Client: The target is a bacterial DUF2442 domain-containing protein: MSFMKRTRMKQARIVSVKPVAESGRLSIGWQDGTEDSVDIRDLLGRLKGLAPLRRAATFRRAKVGQWGWSVVWPGRRDIGAETLWRLAREQAGDIMPTQAFRQWRSTNGLTLDGAAQALGLSRRIVAYYDSGTRMIPKTVWLATMGYDSSRRKRAA

The starting binder is a nanobody: EVQLVESGGGLVQPGGSLRLSCTASGMISGIVLMGWYRQAPGNQRELAATIFPYGYIRYADSVKGRFTISRDKNTVYLQMNSLKPEDTAVYYCHLRVFGSDGSLASYWGQGTQVTVSS

Where do they meet?

Consultant: The nanobody's binding loops, CDR1 to CDR3, cover target residues around Q91 to W104 and the helix from K138 to D148, with D39 and R41 to one side. Numbering is sequential along each chain. All structures and binding outcomes here are computed, not measured.

Client: Binder L104, in CDR3, rests against target D94. How do you rate L104K?

Consultant: Most likely harmful to predicted binding, so the starting design remains our baseline. No reliable pose emerges. Although D94 is acidic, this spot may prefer a branched hydrophobic side chain to a flexible, positive one.

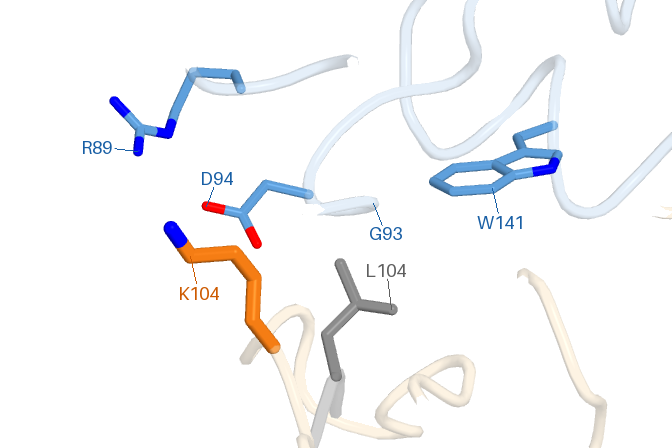
L104K overlaid on the earlier pose, with the old side chain gray, the new one orange, and target R89, G93, D94 and W141 blue. Only one of the repeated predictions is pictured each time, with dashes for its possible hydrogen bonds; a bond that most other predictions lack is treated as absent in the text.

Client: Binder L33 grazes target A92 and G93, while Y54 touches target Q103, W104 and T107 and hydrogen-bonds to D148. True or false: L33N with Y54R is predicted to bind less tightly than the baseline.

Consultant: True, far less tightly in the prediction, and both are dropped. The variant cannot be placed reliably. Losing the aromatic ring is a plausible cause, but either mutation could contribute.

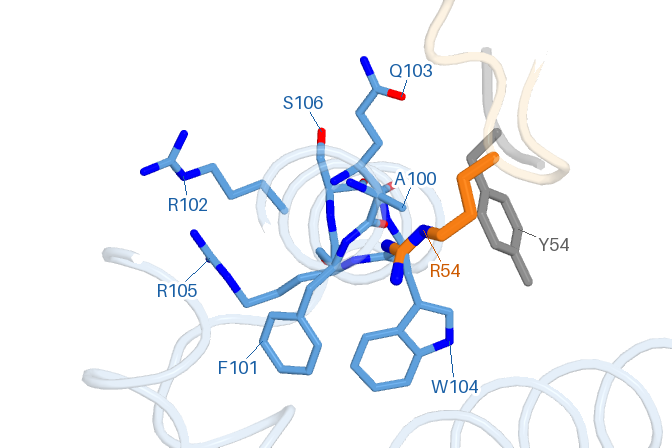
Y54R overlaid on the earlier pose, near target A100, Q103 and W104.

Client: Binder V97, in CDR3, has no consistent target contact. Does V97F cost any binding?

Consultant: No, it gains predicted binding and joins the baseline. F97 makes no stable contact either, so contacts do not explain the gain. It might help shape the loop.

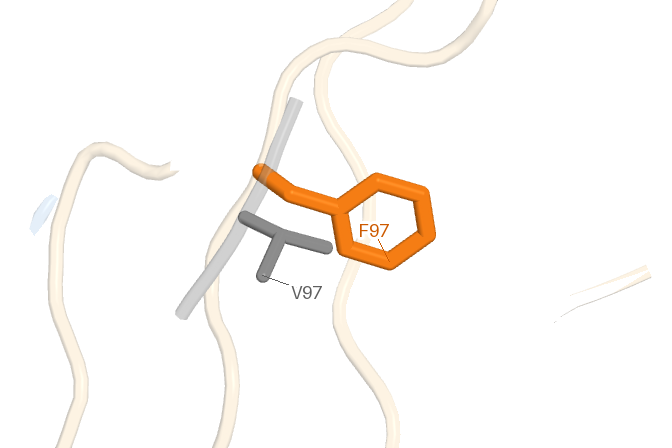
V97F, with no target residue close enough to draw.

Client: Binder F98 lies against target K138, W141, L142 and M145, while binder S106 has no regular partner. Is F98G with S106P expected to enhance or reduce affinity?

Consultant: The pair is expected to reduce it greatly, so the baseline stands. No dependable pose is found. Glycine presumably leaves that largely hydrophobic patch uncovered, and proline may also distort CDR3.

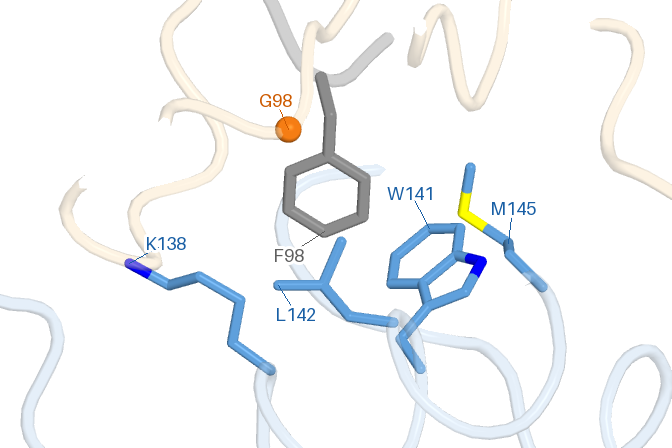
F98G beside target K138, W141, L142 and M145.

Client: Binder F52, in CDR2, touches target G93 and P97, and L104 meets target D94. What would you expect from F52H with L104E?

Consultant: Much weaker binding is predicted, so neither is kept. The pose is uncertain. Histidine may be too polar for this surface, and glutamate could repel D94, but their effects are not separated.

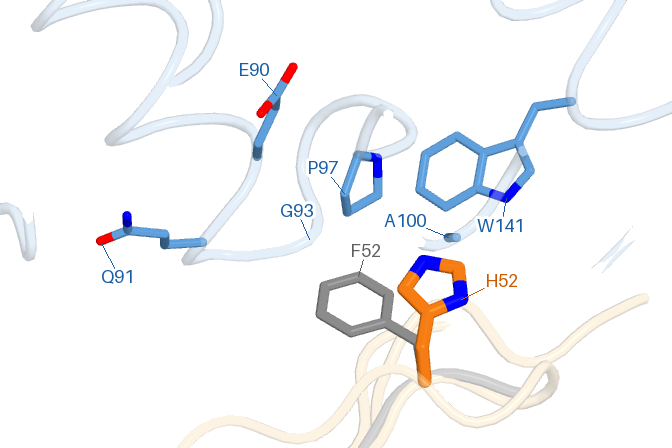
F52H overlaid on the earlier pose, near target Q91, G93, P97 and W141.

Client: Binder V32, in CDR1, contacts target W141 and M145, and the backbone of binder G102 hydrogen-bonds to target K138. Is weaker binding expected from V32K with G102Y?

Consultant: Yes, far weaker binding is expected, and we keep the baseline. Without a trustworthy pose, I can only infer that lysine brings charge onto a hydrophobic patch, or that tyrosine strains a turn suited to glycine.

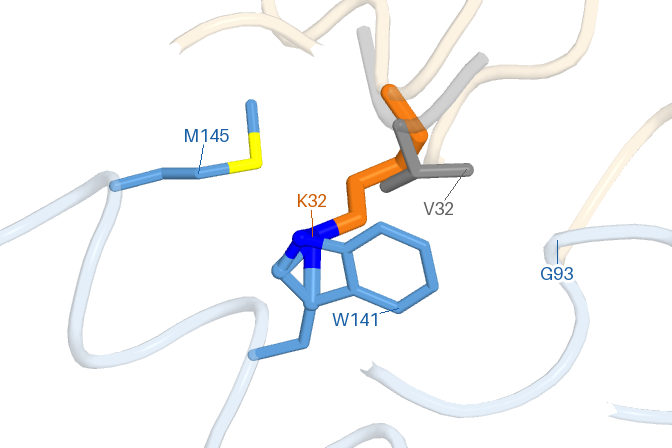
V32K beside target G93, W141 and M145.

Client: Binder R58 touches target Q91 and forms a salt bridge with D39, while L104 still meets target D94. Rate R58L with L104I.

Consultant: Most likely beneficial, by the prediction, and both enter the baseline. L58 keeps the Q91 contact without the salt bridge, I104 stays against D94, and binder R96 gains a hydrogen bond to the backbone of target A92. A better hydrophobic fit may outweigh the lost charge pair.

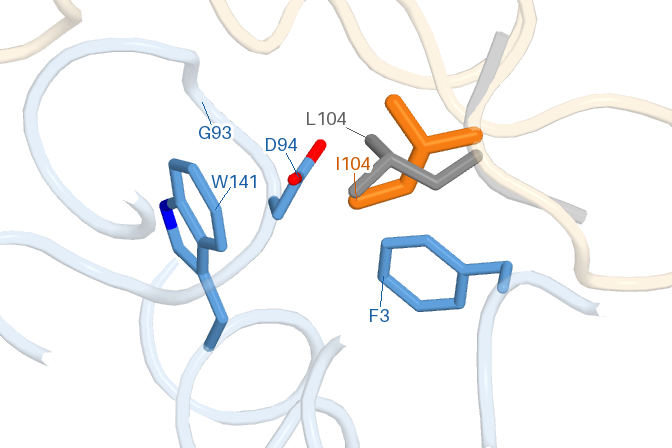
L104I beside target F3, G93, D94 and W141.

Client: Binder Y54 now sits against target Q103, W104 and D148, hydrogen-bonding to T144 and D148. True or false: Y54R alone loosens modelled binding.

Consultant: True, predicted binding falls sharply, so Y54 stays. No convincing pose remains. Arginine could in principle pair with D148, but apparently cannot replace a flat ring that both packs and offers a hydroxyl.

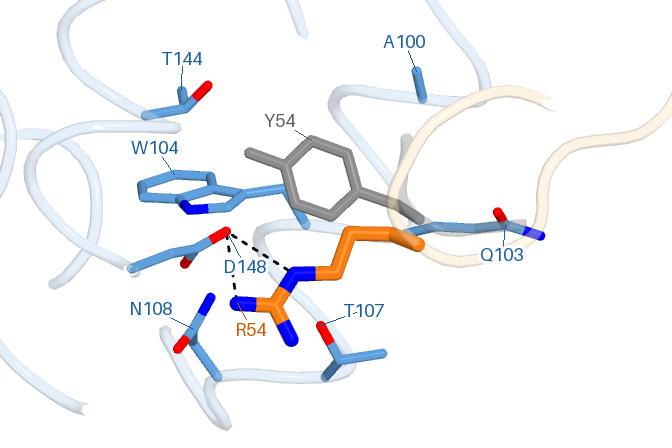
Y54R among target Q103, W104, T144 and D148.

Client: In CDR2, P53 brushes target A100 and M145, while binder Y59 has no lasting contact. Does P53S with Y59E cost us anything?

Consultant: No, the computed gain in binding is large, and this becomes the baseline. S53 hydrogen-bonds to target W141, and the E59 backbone to target R41. Binder F52 gains contact with W141, while Y54 adds packing against target M96 and T144 but loses its hydrogen bond to D148. CDR2 may be seating better, though neither mutation can take sole credit.

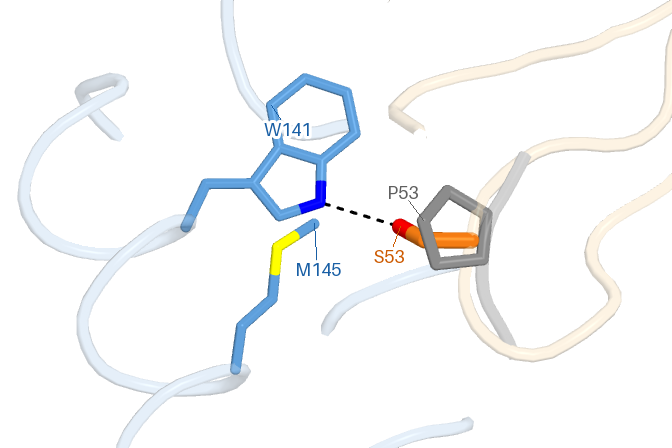
P53S beside target W141 and M145.

Client: Binder I104 lies against target D94 and K138. Is I104P expected to enhance or reduce affinity?

Consultant: It is expected to reduce it, so I104 stays. Proline only skims target G93 and K138, probably because its ring reaches less far and constrains the backbone.

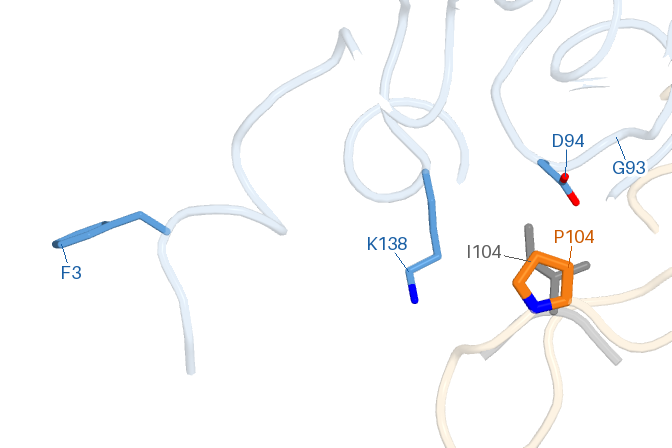
I104P near target F3, G93, D94 and K138.

Client: Binder F52 now touches target Q91, P97 and W141, while binder F97 has no persistent contact. What should F52H with F97L do to binding?

Consultant: The pair is predicted to weaken it greatly, so both are rejected. The pose is unresolved. Both variants containing F52H fare badly, which casts suspicion on histidine, but each carries a second mutation.

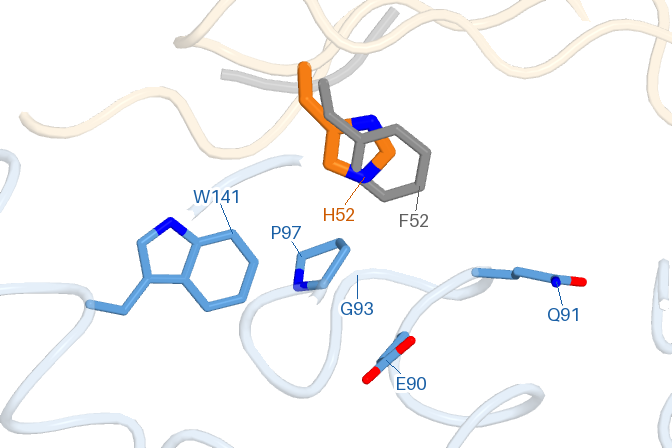
F52H beside target Q91, P97 and W141.

Client: With those same F52 contacts, and the binder's E59 backbone bonded to target R41, is weaker binding expected from F52I with E59Y?

Consultant: Yes, weaker binding is predicted, and the baseline holds. I52 keeps the same partners, but Y59 loses the R41 bond and only grazes target R25 and D39. Binder Y56 loses its contact with target A100 and its bond to Q103, and binder L58 leaves target D39. Either mutation may shift CDR2.

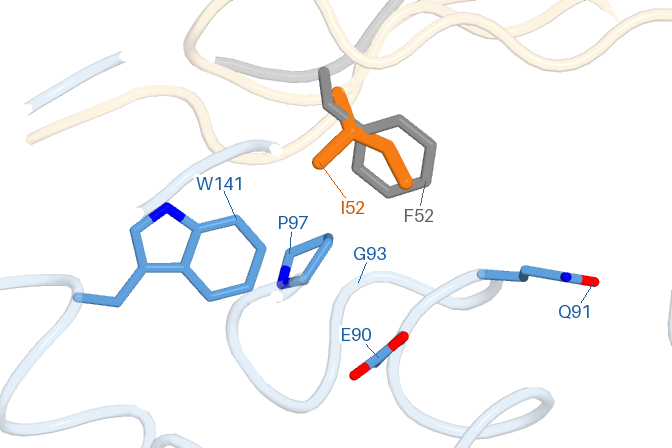
F52I beside target Q91, P97 and W141.

Client: Binder I104 contacts target D94 and K138. How do you rate the reversion I104L?

Consultant: Most likely harmful to computed binding, so isoleucine is retained. Leucine keeps D94 but loses K138, although binder R96 gains contact with target G93. The two side chains are the same size, so the position of the branch seems to matter.

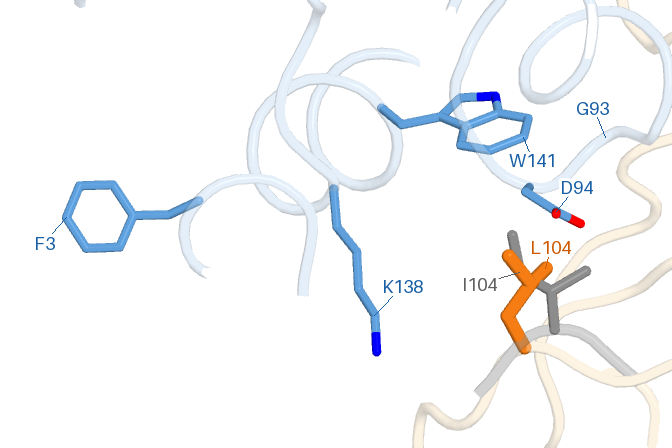
I104L near target G93, D94, K138 and W141.

Client: Binder Y56 covers target P97, Q99 and A100, with a backbone hydrogen bond to Q103. Binder S103 just reaches target K138. True or false: Y56I with S103E is expected to bind less tightly.

Consultant: False, predicted binding is roughly equal, and the baseline is unchanged. I56 keeps only Q99 and A100, while E103 forms a salt bridge with K138. Binder G102 loses its bond to K138, and I104 its contact with target D94. The new charge pair may offset these losses.

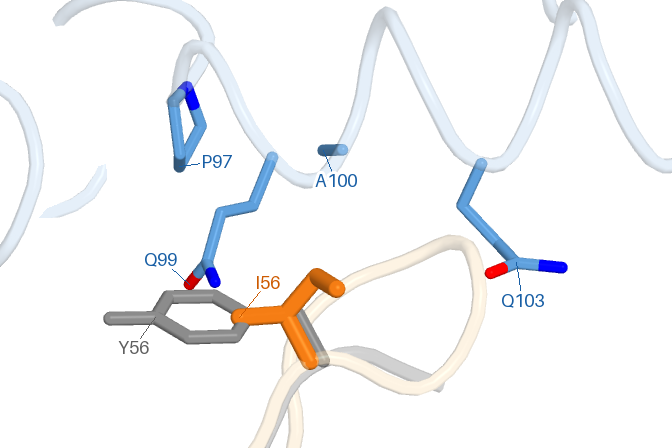
Y56I beside target P97, Q99, A100 and Q103.

Client: Binder S53 hydrogen-bonds to target W141. Binder R96 bonds to the backbone of target A92 and forms a salt bridge with D94. Does S53I with R96Q cost binding?

Consultant: Yes, a large loss is predicted, and neither is adopted. No credible pose results. Isoleucine lacks the hydroxyl and glutamine lacks the charge, so either could be responsible.

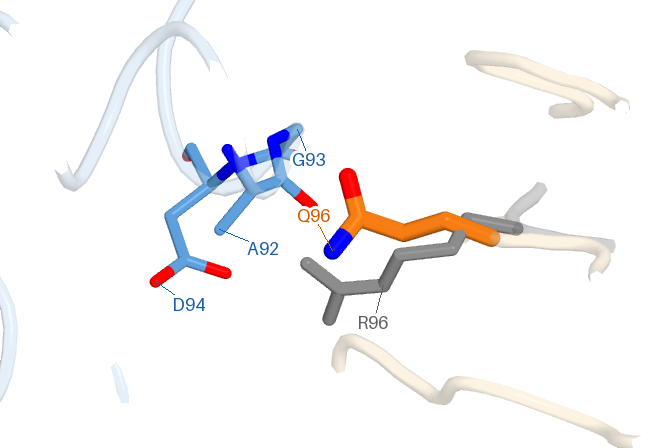
R96Q overlaid on the earlier pose, near target A92, G93 and D94.

Client: Which design comes out best overall?

Consultant: The one carrying P53S, R58L, Y59E, V97F and L104I, predicted to bind far better than the start, with a confidently modelled interface: EVQLVESGGGLVQPGGSLRLSCTASGMISGIVLMGWYRQAPGNQRELAATIFSYGYILEADSVKGRFTISRDKNTVYLQMNSLKPEDTAVYYCHLRFFGSDGSIASYWGQGTQVTVSS

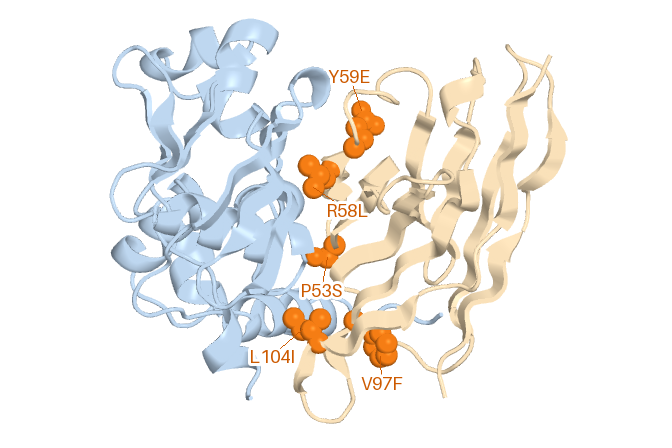
The final complex, with the target pale blue, the binder pale orange, and side chains that differ from the start as orange spheres.

Client: What does this target want from a binder?

Consultant: The predictions favor an aromatic and hydrophobic core: binder F52 against target P97 and W141, Y54 against target Q103 and W104, and V32 and F98 around target W141. Around it, they favor binder S53 bonding to W141, R96 pairing with target D94, D61 and the E59 backbone meeting target R41, and the G102 backbone meeting target K138. Leucine serves at binder position 58.

Single mutations support binder Y54, I104 and F97, the last without steady target contact. The other preferences rest on paired mutations or contacts alone. The predictions argue against lysine or proline at binder position 104 and, more broadly, against removing the core's rings or putting charge into its packing positions, even with an opposite charge nearby.